# Reading mutations in a minibinder against an SprT-like protein

The target is an SprT-like domain-containing protein from Lactobacillales, possibly a single domain of it. Its binding site combines a strand, a neighboring helix and several loops, which the 93-residue minibinder meets with strands, loops and a helix of its own.

Target sequence: MNDQQLTKMTRQISLDFFQRPFKHQIYFNRRLQTTGGRYLLKSHNIEINPKVWQQGGQQLLVGVIKHELCHYHLHLQQQDASHRSIAFKQLLRSVGGVRYIPWLMIINYHYLYLCQNCGHQYQRQRRINTNRLVCGICRGKLKLVKHN

Starting binder: MEEYYFEQVVKNKDGEEIATSMFIVLKANEELSLEDYREIIRLMKKDIDYLMEEGRPTIIVEINDDEELEMDKDEFNDYLDSILERIEAEKER

Here is the predicted structure of the unmutated complex.
Amino acid sequence: MNDQQLTKMTRQISLDFFQRPFKHQIYFNRRLQTTGGRYLLKSHNIEINPKVWQQGGQQLLVGVIKHELCHYHLHLQQQDASHRSIAFKQLLRSVGGVRYIPWLMIINYHYLYLCQNCGHQYQRQRRINTNRLVCGICRGKLKLVKHN
Amino acid sequence: MEEYYFEQVVKNKDGEEIATSMFIVLKANEELSLEDYREIIRLMKKDIDYLMEEGRPTIIVEINDDEELEMDKDEFNDYLDSILERIEAEKER
Repeated sequence: MNDQQLTKMTRQISLDFFQRPFKHQIYFNRRLQTTGGRYLLKSHNIEINPKVWQQGGQQLLVGVIKHELCHYHLHLQQQDASHRSIAFKQLLRSVGGVRYIPWLMIINYHYLYLCQNCGHQYQRQRRINTNRLVCGICRGKLKLVKHN
Repeated sequence: MEEYYFEQVVKNKDGEEIATSMFIVLKANEELSLEDYREIIRLMKKDIDYLMEEGRPTIIVEINDDEELEMDKDEFNDYLDSILERIEAEKER
């Protein structure tokens, strides 16, 4: 998904769920690490962490867009757009936006190991030494079955 | 089990809010390895370093939807280190 597709989706969501047009810019920002998105109060632009789409898919992406549009629309209406405000909490709930992103979206598991005896799966960020480490359940041998 | 919710608000030198970052949840649970917690905390610190390029971040920490704490960067880094130390102690049992 590119920034142009993200913009089209955001404009449609803004009309469908907020009954107001989105008139500013939305784009992916690769420098965001644990933050799912942010609203820039002076420019009124929205930034999205690319991992939201890449790892969370469309459902999470729509939820984060709705979250940032709550900030956007409340701020433009000169209402309290902070996460603490009752107006924000009520609007977020009514449109079905997400409050928090799952921490699993942040961690990249690059390796999948499978126990050759019991079939239990182990996800890891780094390679493990399968000559030393065994399945924690049955002590079977582990085999790398997928990596990216 | 404690749930830590982090919001980052960037303020200019006059104390005006200029950006609002979305929350991330850090939960202590059995499914995450110590390696996973170290990476999450490392990435949180990297996000704060990035926000410092734009202004002075104020980090809001919510604990179990009950208590809110406001921190500057240095206080937040120390707080994250204390959370990691607690998790390390729990995993050593």

Every structure and binding effect here comes from computation, and none is an experimental observation. Each design is made from, and compared with, the best one so far, called the working design.

## D36S + L51F

What comes of shrinking one residue in the binder's helix and enlarging another? Predicted affinity is higher, and both mutations are kept. Ser36 retains Asp36's hydrogen bond to target Gln125 but gives up Ile107 and Tyr109. Where Leu51 only grazed target Arg38, Phe51 rests against Leu32, Thr35 and Arg38. The broad ring plausibly fills this space better, though neither mutation is tested alone.

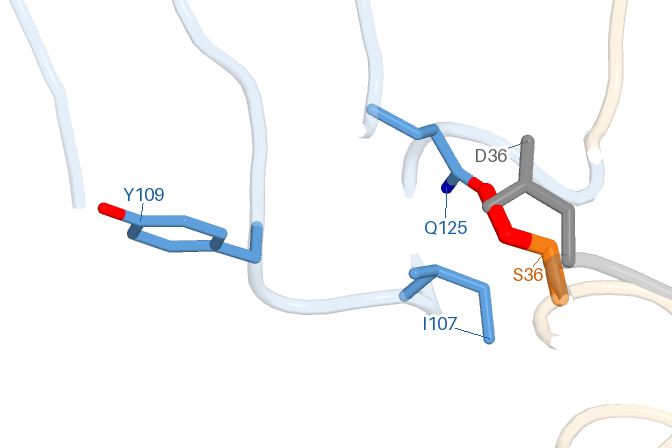
D36S near target Ile107, Tyr109 and Gln125, with the old side chain gray, the new one orange and target residues blue. Throughout, dashed lines are the polar contacts of just the one model drawn; the text counts only contacts that most of the models share.

## F23M

How does methionine compare with phenylalanine in the loop after the binder's second strand? It is predicted to boost binding and joins the working design. Phe23 was only brushing target Tyr100 and Ile101. Met23 lies against His83 and Tyr100 and forms a backbone hydrogen bond with Ile101, suggesting that a flexible side chain lets the loop settle closer.

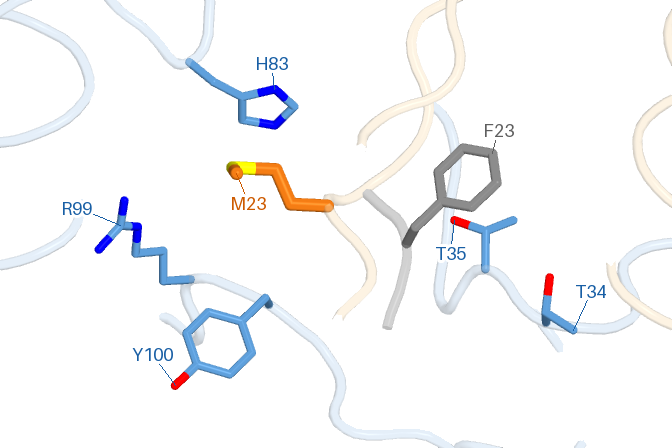
F23M with target Thr34, Thr35, His83, Arg99 and Tyr100.

## I18R + D47S

What if the second strand takes an arginine and the helix a serine? The calculation strongly disfavors the pair and finds no reliable bound arrangement. Previously, binder Ile18 paired its backbone with target Leu41 and touched Lys42, while Asp47 hydrogen-bonded to the backbone of Gln33, Thr34 and Thr35. Arginine might repel Lys42, and serine may be too short for that loop, but both explanations are guesses.

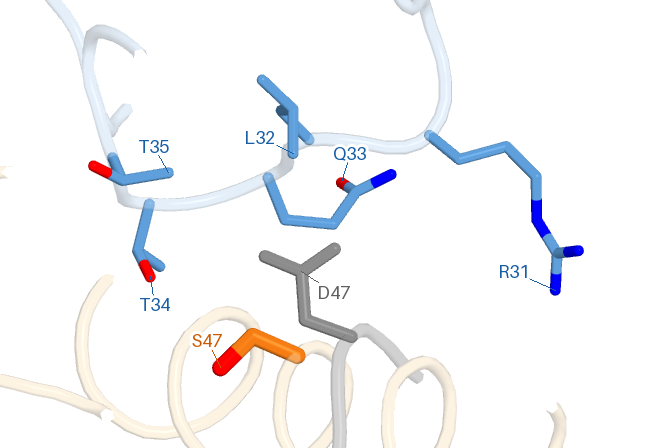
D47S with the target loop from Arg31 to Thr35.

## S21D

What does a negative charge do further along the second strand? Predicted affinity is lower. Binder Ser21 made only glancing contacts, whereas Asp21 touches target Thr35 and forms a salt bridge with Arg38. Binder Met23 loses contact with His83. The cost of stripping water from a carboxylate may outweigh the new bridge.

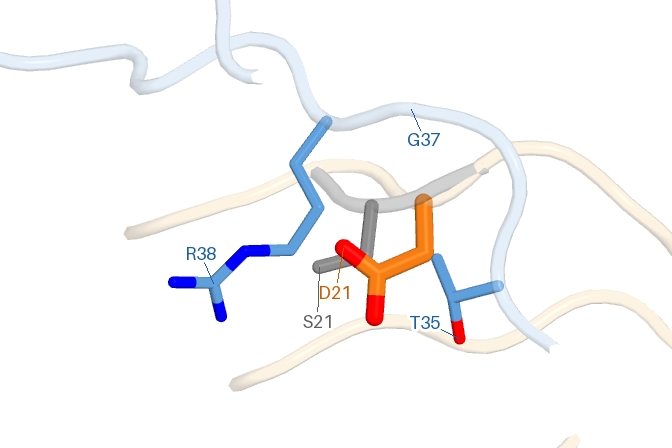
S21D with target Thr35, Gly37 and Arg38.

## A19P

How does proline fare at position 19 of that strand? It is predicted to diminish binding sharply. Ala19 had little contact with the target, and Pro19 does lean on Leu41. However, binder Ile18, Thr20 and Met22 lose their backbone hydrogen bonds to target Leu41, Tyr39 and Gly37. Proline has a constrained backbone and no amide hydrogen, so it probably disrupts the pairing of the two strands.

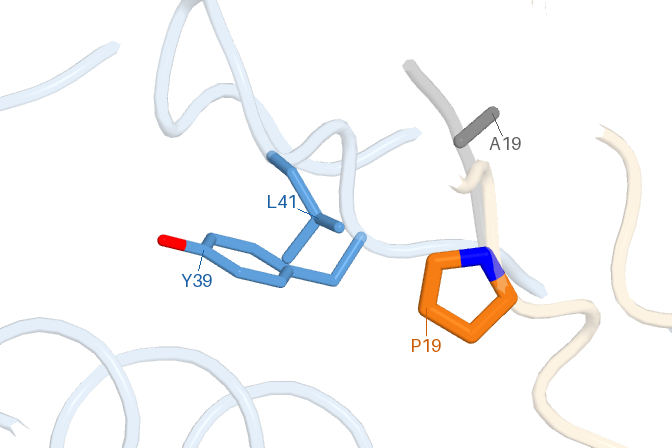
A19P near target Tyr39 and Leu41, with the old binder laid onto the new pose.

## E17D + F51H

What follows from a shorter acid in a binder loop and a polar ring in the helix? The calculation disfavors the combination. Binder residue 17 only skims target Leu41 either way. His51 gains a hydrogen bond to target Arg38 but loses Phe51's contact with Leu32. That nonpolar contact may be the more valuable, although E17D could also contribute.

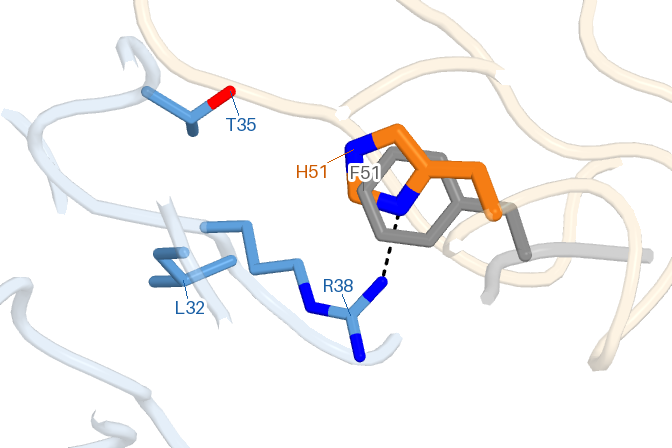
F51H with target Leu32, Thr35 and Arg38.

## I40M

Does it matter whether isoleucine or methionine occupies helix position 40? Predicted affinity is about the same, and Ile40 stays. It touches target Leu104, while Met40 reaches Trp103 and Ile107 instead, apparently an even trade between hydrophobic contacts.

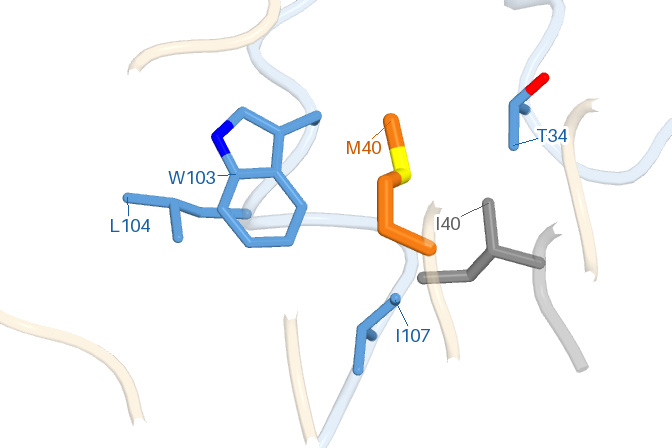
I40M with target Thr34, Trp103, Leu104 and Ile107.

## E54V

What happens when valine replaces glutamate late in the helix? The mutation is predicted to diminish binding. Binder Glu54 forms a salt bridge with target Arg38, which the short, uncharged valine hardly reaches. Binder Tyr50 picks up a hydrogen bond to Arg38, but this seems not to compensate, and binder Glu68 also loses its bridge to Arg84.

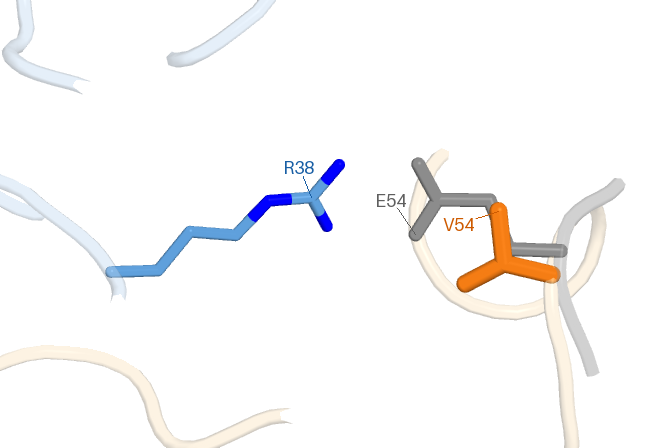
E54V with target Arg38.

## M22L + D47E

How do two conservative swaps, in a loop and in the helix, play out? Predicted affinity is lower. Like Met22, binder Leu22 holds target Gly37, Val64 and His67, but it trades Val98 and Tyr100 for Ile101. Glu47 preserves Asp47's hydrogen bonds and adds contacts with Thr34 and Thr35. Leucine's branching or glutamate's length may fit less well, but the contacts do not settle which.

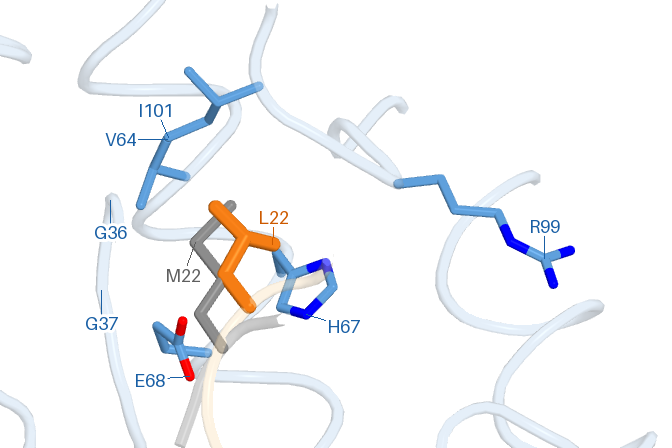
M22L with target residues including Gly37, Val64, His67 and Ile101.

## T20I + L32I

What is the effect of isoleucines in the second strand and the loop before the helix? The calculation shows no clear preference, so neither is kept. Binder Ile20 maintains Thr20's backbone bond to target Tyr39 and contact with His71, and adds Leu41. Binder residue 32 shifts from Leu104 to Trp103. Both positions seem tolerant, unless opposing effects cancel.

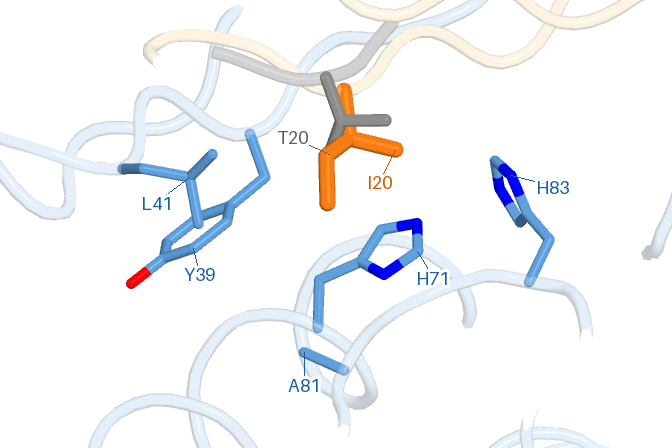
T20I with target Tyr39, Leu41, His71, Ala81 and His83.

## D47Y

How does an aromatic ring compare with aspartate at helix position 47? Predicted affinity is far lower. Tyr47 still touches target Gln33 but makes none of Asp47's hydrogen bonds to the Gln33–Thr35 loop. Binder Leu43, Met44 and Lys46 lose their contacts with that loop too. A compact carboxylate can accept bonds from successive backbone amides, whereas the bulky ring probably pushes the helix away.

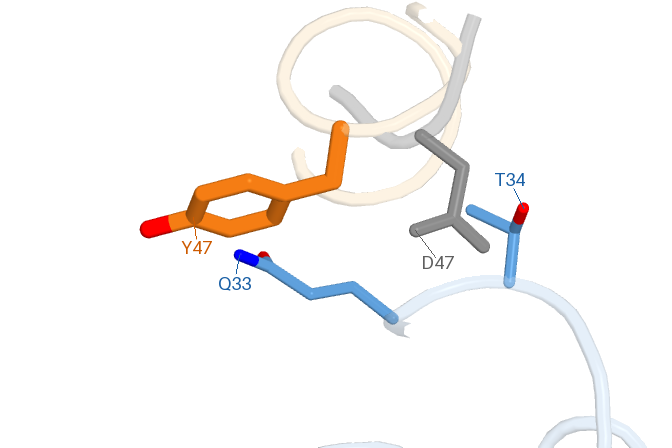
D47Y near target Gln33 and Thr34, with the old binder laid onto the new pose.

## L26T

What does threonine do in place of leucine in the binder's third strand? It is disfavored by the calculation. Leu26 has no consistent target contact, and Thr26 only grazes target Trp103. The effect is probably indirect: binder Met23 loses His83 and its backbone bond to Ile101, so leucine may help hold the binder in shape.

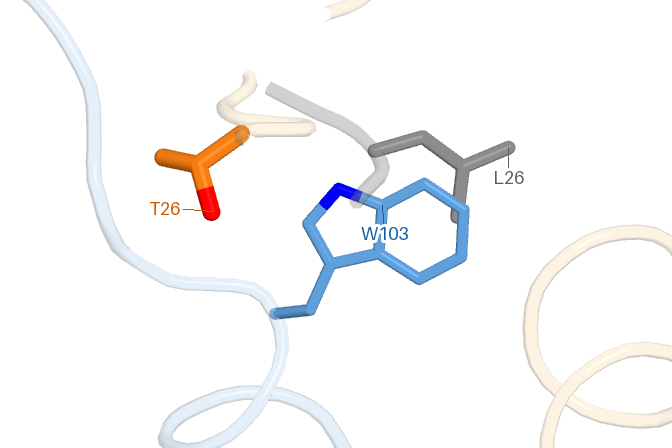
L26T near target Trp103, with the old binder laid onto the new pose.

## I24L

And if isoleucine becomes its isomer in the same strand? This is predicted to diminish binding. Binder Leu24 keeps Ile24's contact with target Thr34 and adds Ile101 and Ile106, but binder Thr20 and Met23 lose His71 and His83, respectively. Isoleucine branches close to the backbone, which suits strands, and may position its neighbors better.

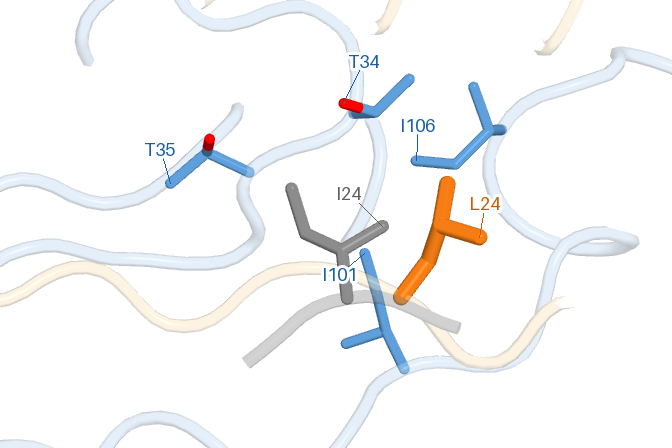
I24L with target Thr34, Thr35, Ile101 and Ile106.

## A19K + K46W

What results from lysine in the second strand and tryptophan in the helix? Predicted affinity is much lower. Binder residue 46 touches target Gln33 in either form. Lys19 presses against Arg38 and Leu40, which Ala19 only brushed, and brings its positive charge close to the arginine's. Repulsion or crowding could be responsible, though tryptophan's share is unknown.

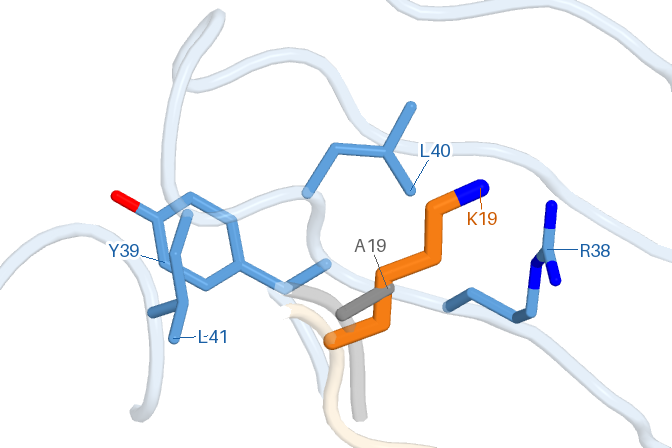
A19K with the target strand from Arg38 to Leu41.

## E7H

How does histidine compare with glutamate in the binder's first strand? The calculation favors it, and His7 enters the working design. Both residues touch target His83 and hydrogen-bond to it. Binder Phe51 gains contact with Thr35, but it does so in several disfavored designs too. The contacts therefore leave the gain unexplained, though a ring may simply fit better against His83.

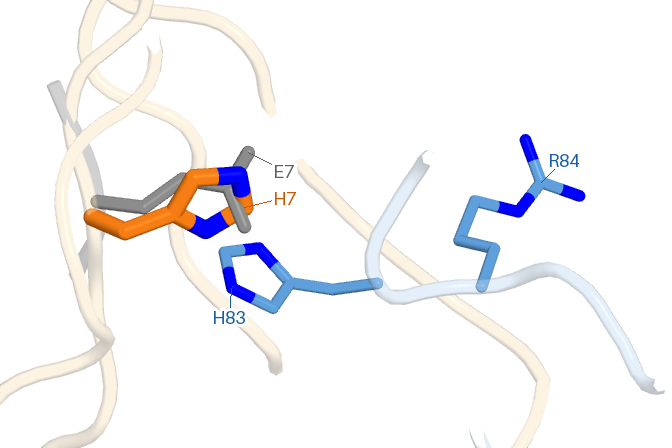
E7H with target His83 and Arg84.

## E39I

What changes when helix position 39 turns hydrophobic? Predicted affinity is essentially unchanged, and Glu39 remains. It has no lasting target contact, and Ile39 only skims target Ile107. Binder Met22 gains contacts around Gly36 while His7 and Met23 lose some with His83, apparently to little net effect.

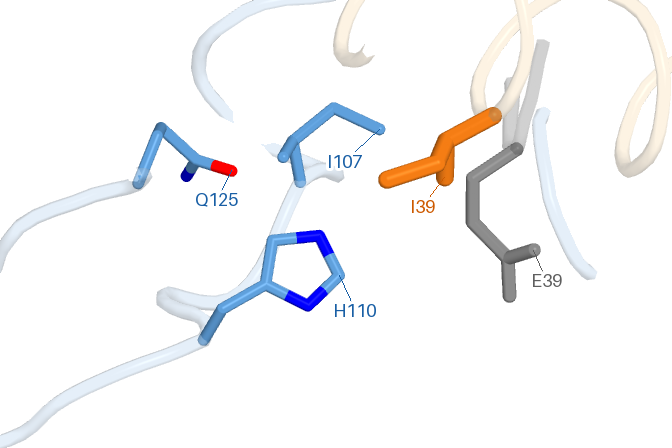
E39I with target Ile107, His110 and Gln125.

## Y5N + H7S

What if two rings in the first strand become small polar side chains? The pair is predicted to diminish binding. Binder Asn5 still touches target Tyr100, as Tyr5 did, but Ser7 scarcely reaches His83 and lacks His7's hydrogen bond. Serine is probably too short, although losing the tyrosine ring may also matter.

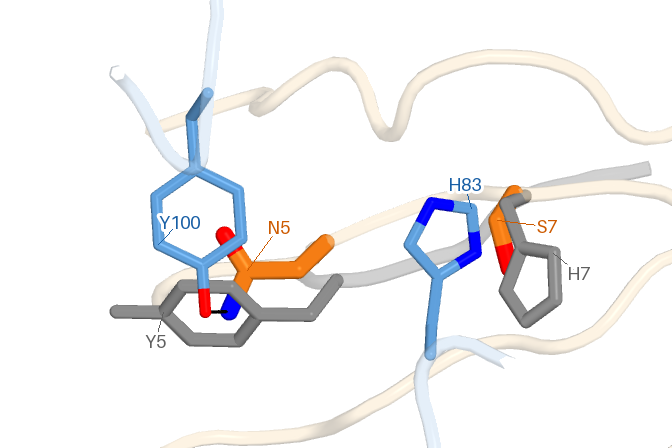
Y5N + H7S with target His83 and Tyr100.

## A19D + Y50Q

How do aspartate in the second strand and glutamine in the helix fare together? The calculation strongly disfavors them. Unlike Ala19, binder Asp19 forms a salt bridge with target Arg38 and rests on Leu40. Gln50 hydrogen-bonds to Arg31 but gives up Tyr50's bond to Asn29 and contact with Leu32. Either mutation could be responsible. Since both charges at position 19 appear in heavily disfavored designs, size may matter more there than charge.

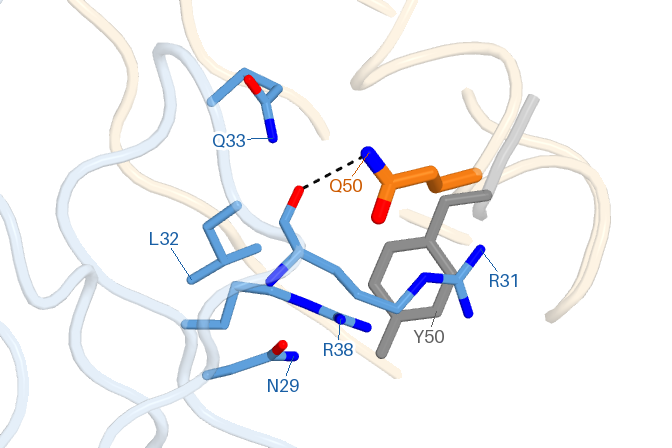
Y50Q with target Asn29, Arg31, Leu32, Gln33 and Arg38.

## What this target wants

The best design carries E7H + F23M + D36S + L51F. Its predicted affinity is far higher than that of the starting binder, and its interface is modelled with confidence.

Final binder: MEEYYFHQVVKNKDGEEIATSMMIVLKANEELSLESYREIIRLMKKDIDYFMEEGRPTIIVEINDDEELEMDKDEFNDYLDSILERIEAEKER

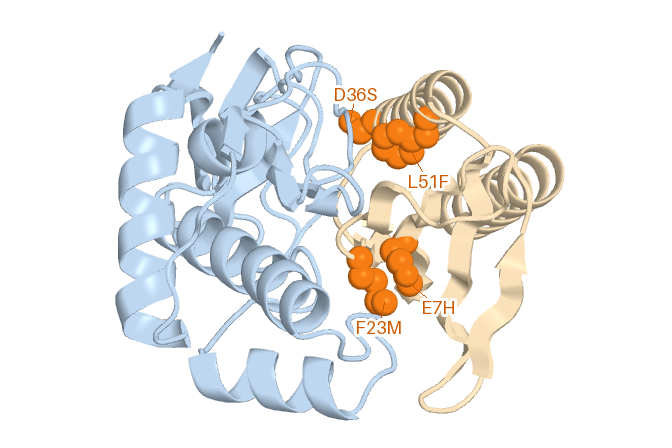
The final complex, with the target pale blue, the binder pale orange and side chains that differ from the start as orange spheres.

The predictions favor a binder whose residues 18, 20 and 22 pair their backbones with target Leu41, Tyr39 and Gly37, with small residues at 19 and 21. They favor flexible, nonpolar methionine at 23, against target His83 and Tyr100, and histidine at 7, beside His83. Met22, nestled against target Val64 and His67, and Tyr5, against Tyr100, also appear worth keeping, though each is changed only as part of a pair.

In the binder's helix, the predictions favor compact, acidic Asp47 for the target's Gln33–Thr35 loop and Glu54 for Arg38. Aromatic Tyr50 and Phe51 against target Leu32 have support from paired mutations only. Binder positions 39 and 40, and perhaps 20 and 32, tolerate the hydrophobic swaps tried.

The calculation argues against proline in the pairing strand, aspartate at 21, a bulky ring at 47, and probably either charge at 19. It also prefers to leave Ile24 and Leu26 in the third strand. Extra contacts alone are a poor guide, since several designs add a salt bridge or hydrophobic contact and still have lower predicted affinity.